User: What chemical problem does this site on the pathogenesis-related protein PRB1-2-like, from Cocoseae, pose for a 74-residue minibinder?

Target: MKPWKFAILLVFAMTTLPSHAQNSLKDYVEAHNAARAEVGVGPMKWNSTLEAYAINYANQRAGDCQLIHSQGPYGENIYIGYGNGYSDGIDAVRYWYNEKPYYDYGSNQCLGGVDCLHYTQMVWGSSVQLGCARVQCDGSGGQYFITCNYDPPGNVEGETPY

Starting binder: MDEKSLDRIVRRLARRLFPEVDTSKFTIDQKGDFLAHIVMQHPGAARTFLDWLDELDDPEEIVERILEQYAKQN

Co-folded model of the target and the binder:
């Protein structure tokens, strides 16, 4: 098949789908699993119950776009995007992953006064299910709320992620 | 850093980097989150920016340092 015919077929598939969540879903899973592979833990799988939870919570936050945890039964990473190329799912995961230099495995602590618990949740070995959502915030001029939920929850006090 | 300085920094950075974002209604926490978003775009950069926020008193100097670092990283 010639490359331009493949590109045409891809465009048709994208335009006939009700949303691009499936591509966003793959971006979340692959980025998490790349980070997990670096530290030797098994991959996460997408979970539709966690996705539904994330969608419902993101919709609750769309009105005020505040970075507030849902305080539900799952592990949770949250992110606000402000547009200008930093508001896709991969941007949220990269932002969380950028905490890696501040996590010290030997002491199991975040160093330098910098939060690292988004990263440790991403690579938490026993957390094997993932569901995420992205919503554009109401009236905020290009802000997006992104949340990922993890089951079982990670960041258990006194335990290491791997 | 006091709330007036944080507000000034946030408004200046928004105009330069994210001109479609309206920060006028941000809570103090939202202002902090916005600043963190800008300074945390690269791994390992946060400690340097936290040091600047502690060491510098002039909001316009802090803005200029952040903008220069942001340009180098992007």
């Amino acid at each position: 098949m010639k490359p331009w015919k493949f590109a045409i077929l891809l465009v048709f598939a994208m335009t006939t789908l009700p949303s691009h969540a499936q591509n966003s879903l793959k971006d979340y899973v692959e980025a998490h699993n790349a980070a997990r592979a670096e530290v030797g833990v098994g991959p996460m799988k997408w979970n539709s119950t966690l996705e539904a939870y994330a969608i419902n919570y993101a919709n609750q936050r769309a009105g005020d776009c505040q970075l507030i945890h849902s305080q539900g039964p799952y592990g949770e990473n949250i992110y606000i995007g402000y547009g200008n190329g930093y508001s896709d799912g991969i941007d949220a995961v990269r932002y969380w992953y950028n905490e890696k230099p501040y996590y010290d495995y030997g002491s199991n602590q975040c160093l330098g006064g910098v939060d690292c618990l988004h990263y440790t949740q991403m690579v938490w070995g026993s957390s094997v299910q993932l569901g995420c959502a992205r919503v554009q915030c109401d009236g905020s001029g290009g802000q997006y709320f992104i949340t990922c939920n993890y089951d079982p929850p990670g960041n258990v006090e006194g335990e290491t992620p791997y | 850093m006091d709330e007036k300085s944080l507000d000034r920094i946030v408004r200046r950075l928004a105009r330069r980097l994210f001109p479609e974002v309206d920060t006028s209604k941000f809570t103090i926490d939202q202002k902090g989150d916005f600043l963190a978003h800008i300074v945390m775009q690269h791994p390992g950069a946060a400690r340097t920016f936290l040091d600047w926020l502690d060491e510098l008193d002039d909001p316009e100097e802090i803005v200029e340092r952040i903008l220069e670092q942001y340009a180098k990283q992007n």

Reply: The site mixes tyrosines with polar side chains and glycine-rich loops. A binder has to cover those rings while satisfying the hydroxyls, amides and backbone groups around them. All structures and binding outcomes here are predictions, with no measured affinities behind them. Each variant changes the binder and is compared with the reference, the best design so far.

User: True or false: with glutamine in place of Phe18, leucine in place of Asp33 and valine in place of Leu50, predicted binding weakens.

Reply: True, greatly, and no reliable complex emerges. In the reference, Phe18 lies against target Tyr82, Gly83, Asn84 and Tyr86, Asp33 meets target Leu67, and Leu50 is peripheral. Losing the ring is a plausible cause, though the changes are not separated.

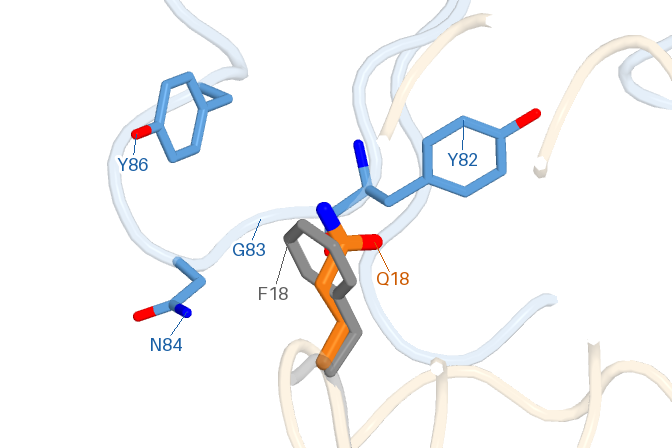
Glutamine in place of Phe18, overlaid on the reference pose near Tyr82, Gly83, Asn84 and Tyr86, with the old side chain gray, the new orange and target residues blue. Throughout, dashed lines are the polar contacts of just the one model drawn; a bond that most other predictions lack is treated as absent in the text.

User: Characterise the effect of tryptophan in place of Val21.

Reply: Strongly unfavourable: predicted binding suffers, and the binder finds no dependable placement. Val21 rests on target Tyr82 from a loop, where an indole probably needs too much room.

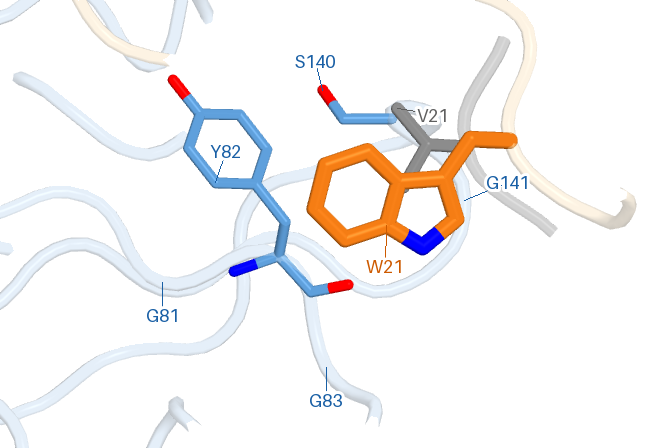
Tryptophan in place of Val21, overlaid on the reference pose near target Tyr82 and Gly141.

User: Does affinity improve with serine in place of Glu20, lysine in place of Gln30 and glycine in place of Ala45?

Reply: No, predicted affinity drops. Ser20 gains a hydrogen bond to the target's Gly141 backbone, and Lys30 trades the Asp64 backbone for the Cys65 backbone and Gln143. However, position 45 loses its backbone bond to target Tyr102, as does Ala36 to target Tyr95. The new bonds apparently fail to compensate.

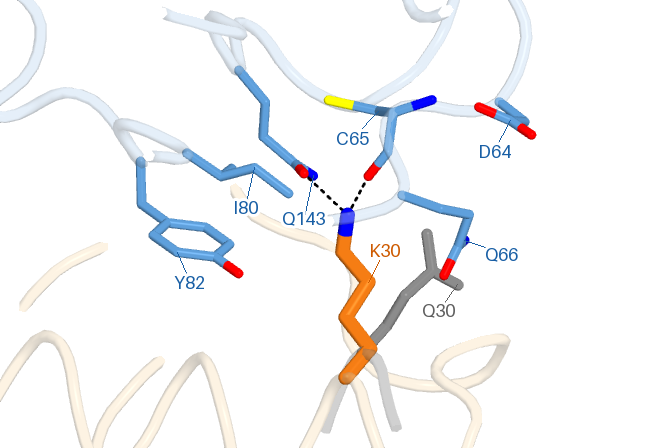
Lysine in place of Gln30, with target Asp64, Cys65, Gln66 and Gln143.

User: True or false: methionine in place of Phe26 with leucine in place of Pro43 weakens predicted binding.

Reply: True, severely, leaving no credible binding arrangement. Phe26 sits against target Tyr82 and Gln143, and Pro43 against target Asn98 and Pro101. Both loop residues become more flexible, and either could be responsible.

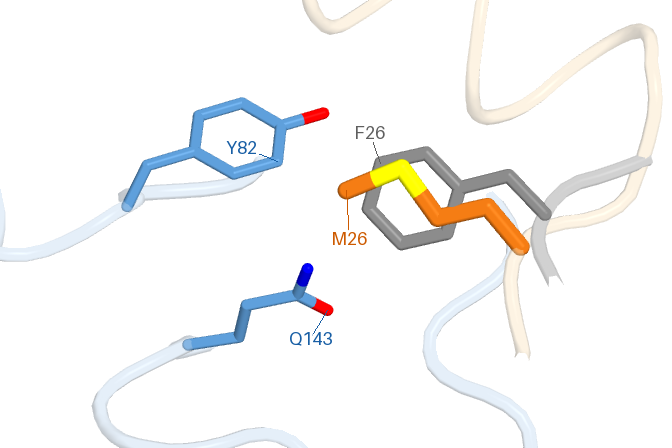
Methionine in place of Phe26, with target Tyr82 and Gln143.

User: What is the effect of methionine in place of Phe26 alone?

Reply: Favourable: predicted binding improves, and this becomes the reference. Met26 only grazes target Tyr82 and Gln143, so its own contacts do not explain the gain. Elsewhere, binder Met40 adds packing on target Asn98 and Tyr102, while backbone bonds there rearrange. This points to Leu43 as the previous variant's problem.

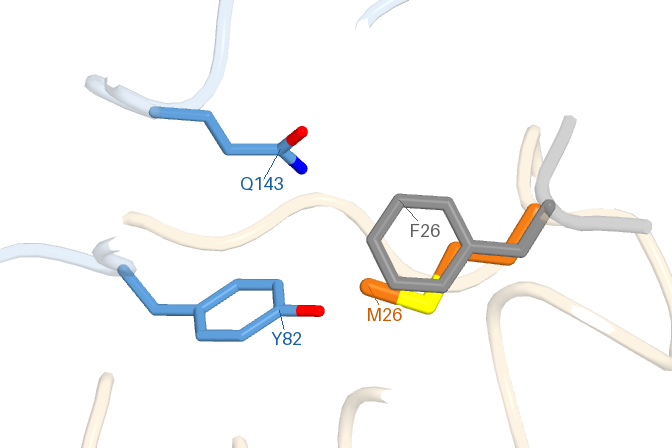
Methionine in place of Phe26 as a single change, with target Tyr82 and Gln143.

User: Does proline in place of Phe18 improve affinity?

Reply: No, predicted affinity drops sharply, and the complex becomes uncertain. Proline constrains the backbone and is too small to cover the target's Tyr82 to Tyr86 loop as phenylalanine does. Both replacements so far suggest that this ring matters.

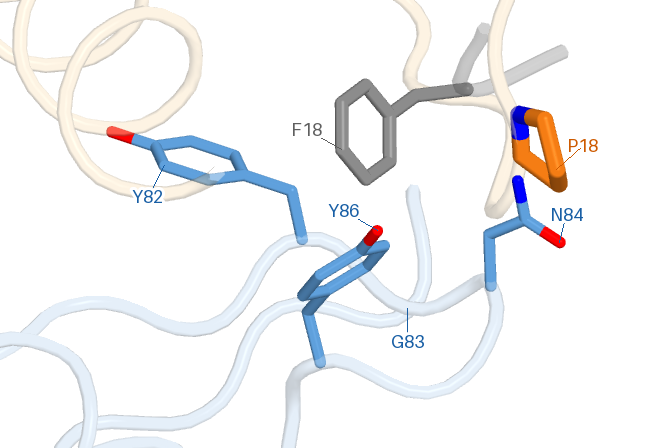
Proline in place of Phe18, overlaid on the reference pose near target Tyr82, Gly83, Asn84 and Tyr86.

User: True or false: phenylalanine in place of His37 with tryptophan in place of Tyr70 weakens predicted binding.

Reply: False; it is predicted to bind more tightly, and both changes enter the reference. Phe37 gives up histidine's hydrogen bond to target Tyr79 but stays against Tyr79, Tyr82 and Tyr86, with its backbone bonding to Tyr95. Trp70 reaches target Tyr86, where tyrosine has no lasting contact. More nonpolar ring surface may suit this cluster, though neither change is isolated.

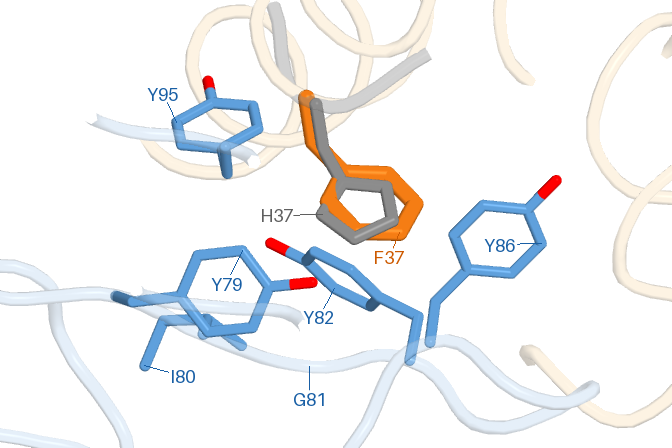
Phenylalanine in place of His37, among target Tyr79, Tyr82, Tyr86 and Tyr95.

User: Characterise isoleucine in place of Val21 with tryptophan in place of Pro43.

Reply: Very unfavourable in the prediction. Ile21 still meets target Tyr82. Trp43 bonds through its backbone to target Tyr102 but loses proline's packing on Asn98, and binder Met40 loses its Asn98 bond and Glu99 contact. As with leucine, removing proline may unsettle the loop between helices 2 and 3.

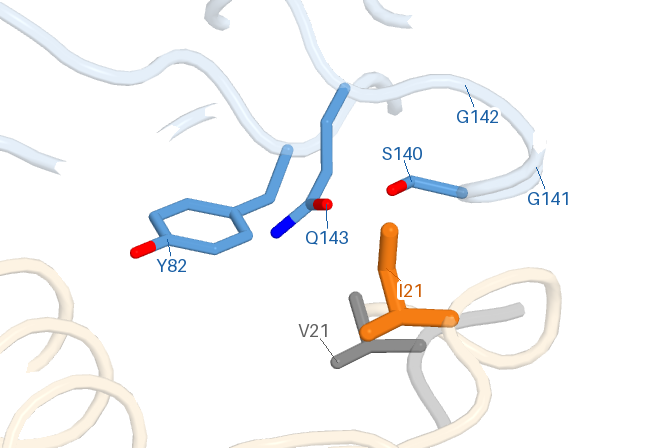
Isoleucine in place of Val21, with target Tyr82 and Gln143.

User: Does affinity improve with alanine in place of Leu17, asparagine in place of Asp33 and serine in place of Ala45?

Reply: No, predicted affinity falls. Position 17 keeps its backbone bond to target Asn84, 33 still meets Leu67, and 45 still skims Tyr102. These unchanged contacts leave the decline unexplained.

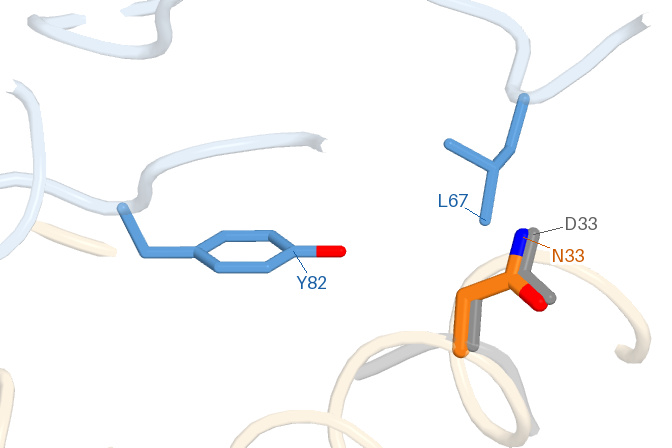
Asparagine in place of Asp33, with target Leu67 and Tyr82.

User: True or false: phenylalanine in place of Met40 with valine in place of Ala45 weakens predicted binding.

Reply: False; it is roughly equal, so the reference stays. Phe40 keeps target Tyr95 and Val114 but drops Asn98, Glu99 and Tyr102, and Val45 loses alanine's faint Tyr102 contact. Gains elsewhere, including binder Leu50 on target Val114 and a bond from binder Gln41 to target Tyr79, may balance the losses.

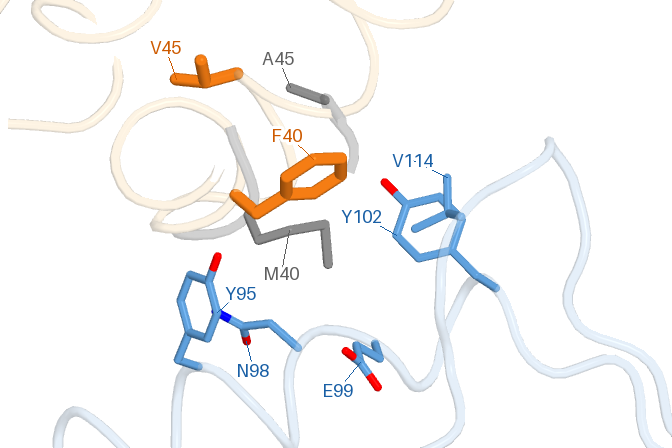
Phenylalanine in place of Met40 and valine in place of Ala45, with target Tyr95, Asn98, Tyr102 and Val114.

User: What is the effect of proline in place of His42, lysine in place of Ala45 and alanine in place of Arg47?

Reply: Favourable: predicted binding improves, and all three are carried forward. Position 47 gives up arginine's contacts with target Gly112, and Ala47 lies against target Tyr102 instead. The backbones of Lys45 and Ala47 both bond to that tyrosine, suggesting that the start of helix 3 seats better there. Pro42 loses histidine's light touch on target Asn98 but might stiffen the loop. The credit cannot be divided.

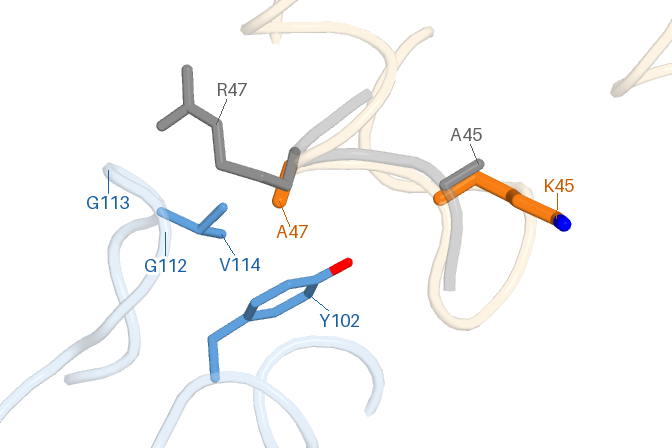
Alanine in place of Arg47 and lysine in place of Ala45, with target Tyr102 and Gly112.

User: Does affinity improve with alanine in place of Lys45, arginine in place of Ala47 and tyrosine in place of Trp70?

Reply: No, predicted affinity drops. Ala45 keeps the backbone bond to target Tyr102, but Arg47 leaves that residue for Gly112, and Tyr70 loses target Tyr86. Binder Phe18 also slips off target Tyr82 and Gly83. Pro42 alone evidently cannot preserve the advantage.

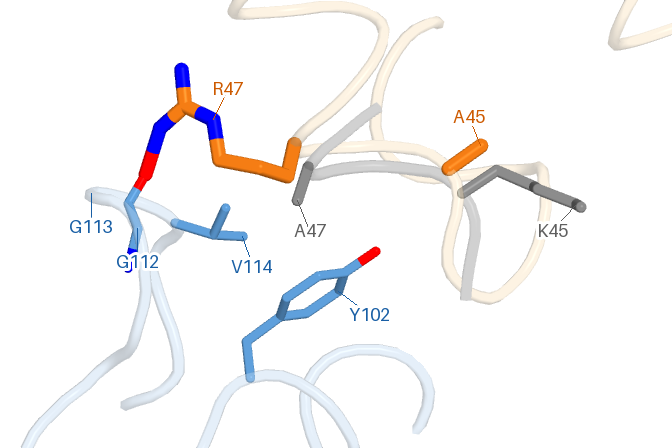
Arginine in place of Ala47 and alanine in place of Lys45, with target Tyr102 and Gly112.

User: True or false: leucine in place of Phe37 with tryptophan in place of Ala47 weakens predicted binding.

Reply: True, by a wide margin, with no trustworthy complex. Leucine removes the flat ring among target Tyr79, Tyr82 and Tyr86, while tryptophan adds bulk where alanine approaches target Tyr102. Either could spoil the fit.

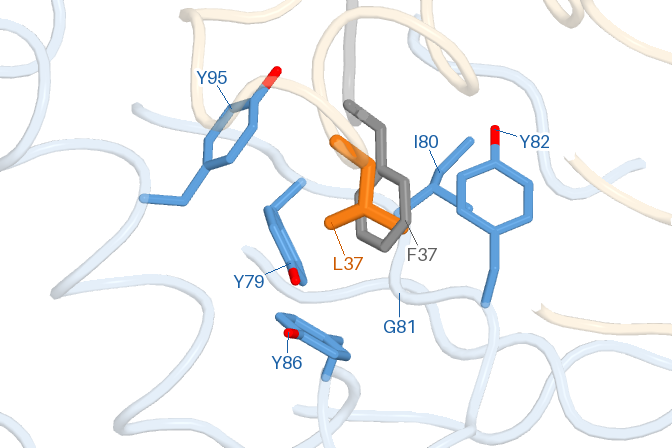
Leucine in place of Phe37, overlaid on the reference pose near target Tyr79, Tyr82 and Tyr86.

User: Characterise phenylalanine in place of Met26 with histidine in place of Phe37.

Reply: Neutral: predicted binding is about the same, and the reference stands. Phe26 sits more fully on target Tyr82. His37 regains its bond to target Tyr79, keeps Tyr82 and exchanges Tyr86 for Tyr95. Either ring seems workable at 37, unless the two changes offset each other.

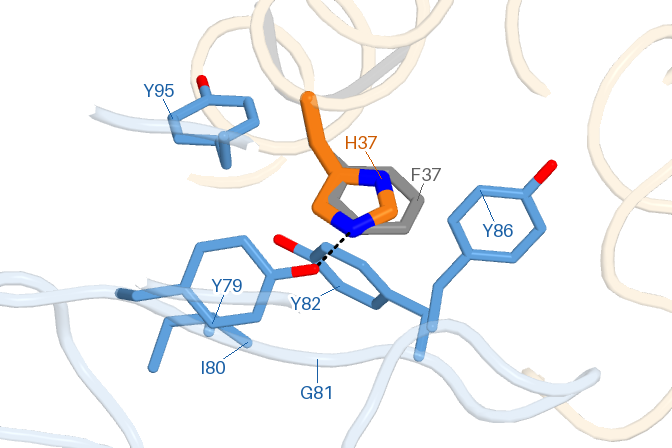
Histidine in place of Phe37, with target Tyr79, Tyr82, Tyr86 and Tyr95.

User: Does affinity improve with methionine in place of Phe34, tyrosine in place of Ala36 and phenylalanine in place of Trp52?

Reply: No, predicted affinity declines. Met34 retains target Tyr82, and neither residue at 52 engages the target. Tyr36 bonds to the target's Asp115 backbone, replacing alanine's backbone bond to Tyr95, while binder Met40 loses target Asn98 and Glu99. The larger residue may displace helix 2, though the other changes could contribute.

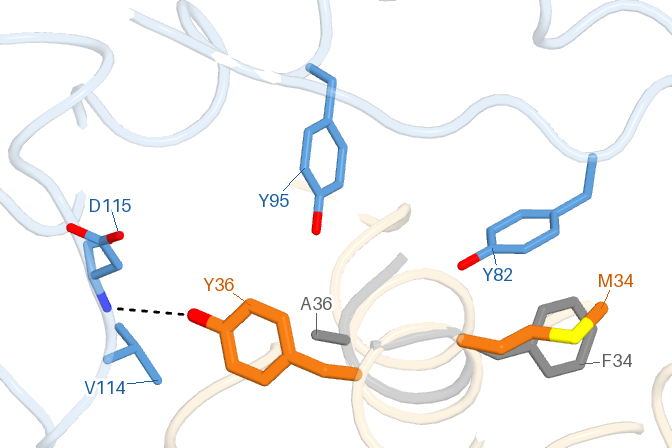
Tyrosine in place of Ala36 and methionine in place of Phe34, with target Tyr82, Tyr95 and Asp115.

User: True or false: histidine in place of Phe37, glutamate in place of Ala47 and arginine in place of Trp70 weaken predicted binding.

Reply: True, markedly. His37 keeps the ring contacts and bonds to target Tyr79, but Glu47 only brushes target Tyr102, and Arg70 scarcely reaches target Tyr86. Binder Gln41 also loses its bond to target Arg94. Since histidine appears tolerable, the two charged replacements are the likelier causes.

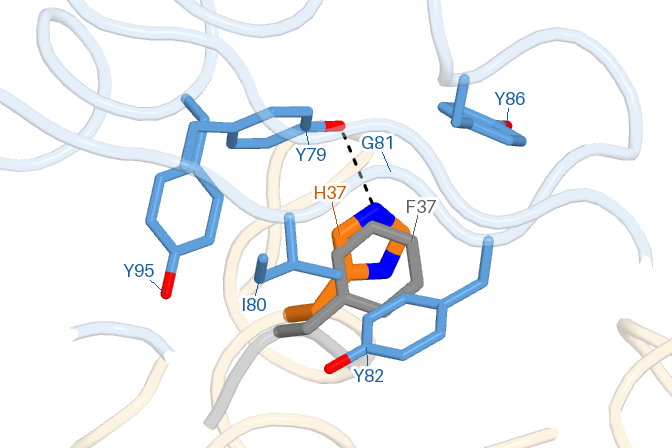
Histidine in place of Phe37, among target Tyr79, Tyr82 and Tyr86.

User: What is the effect of glycine in place of Ala36 with arginine in place of Phe37?

Reply: Strongly unfavourable: predicted binding suffers, and no convincing placement remains. Glycine may loosen helix 2 where its backbone bonds to target Tyr95, and arginine puts a flexible, charged chain where a ring meets target Tyr79, Tyr82 and Tyr86. Their effects are not separated.

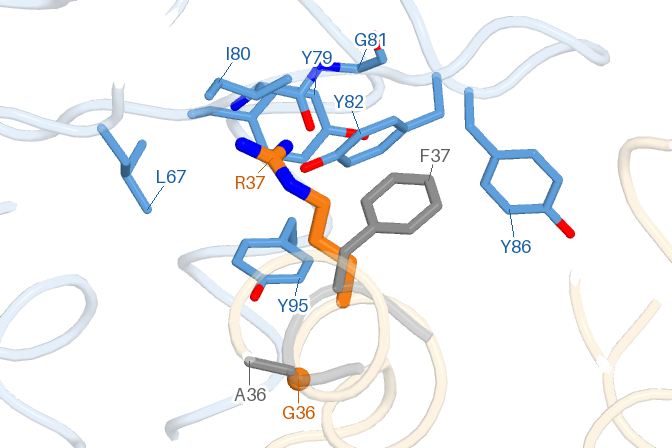
Arginine in place of Phe37 and glycine in place of Ala36, overlaid on the reference pose near target Tyr79, Tyr82, Tyr86 and Tyr95.

User: Which design is best overall?

Reply: The one carrying Met26, Phe37, Pro42, Lys45, Ala47 and Trp70. It is predicted to bind far better than the start, with a confidently modelled interface.

Final binder: MDEKSLDRIVRRLARRLFPEVDTSKMTIDQKGDFLAFIVMQPPGKAATFLDWLDELDDPEEIVERILEQWAKQN

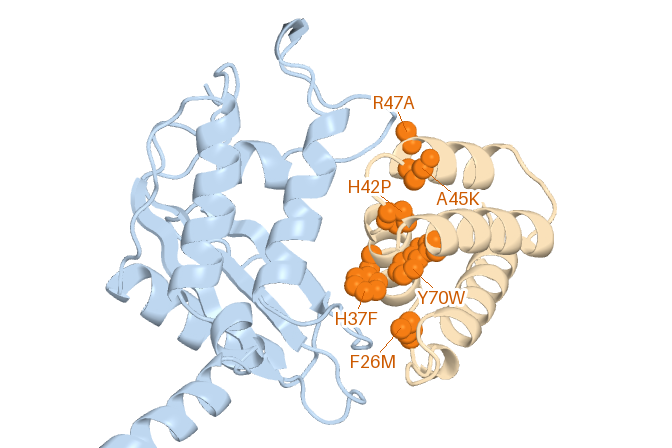
The final complex, with the target pale blue, the binder pale orange and side chains that differ from the start as orange spheres.

User: What does this target want from a binder?

Reply: The predictions favor rings against the target's Tyr79, Tyr82 and Tyr86 cluster: binder Phe18, phenylalanine or histidine at 37, and Trp70, supported by Phe34 and a compact Val21. Along the target's helix, they favor a small Ala36 bonding through its backbone to Tyr95, a large hydrophobic residue at 40, and Gln41 reaching Arg94 and Asn98. Around target Tyr102, they favor keeping binder Pro43 and presenting the backbone of residues 44 to 47, with alanine at 47.

They disfavor proline at 18 and tryptophan at 21, each tested alone. Evidence from combined changes also argues against replacing Pro43, removing the ring at 37, or putting bulk or charge at 47. Extra side-chain hydrogen bonds do not reliably improve predicted binding when ring packing or backbone contacts are lost.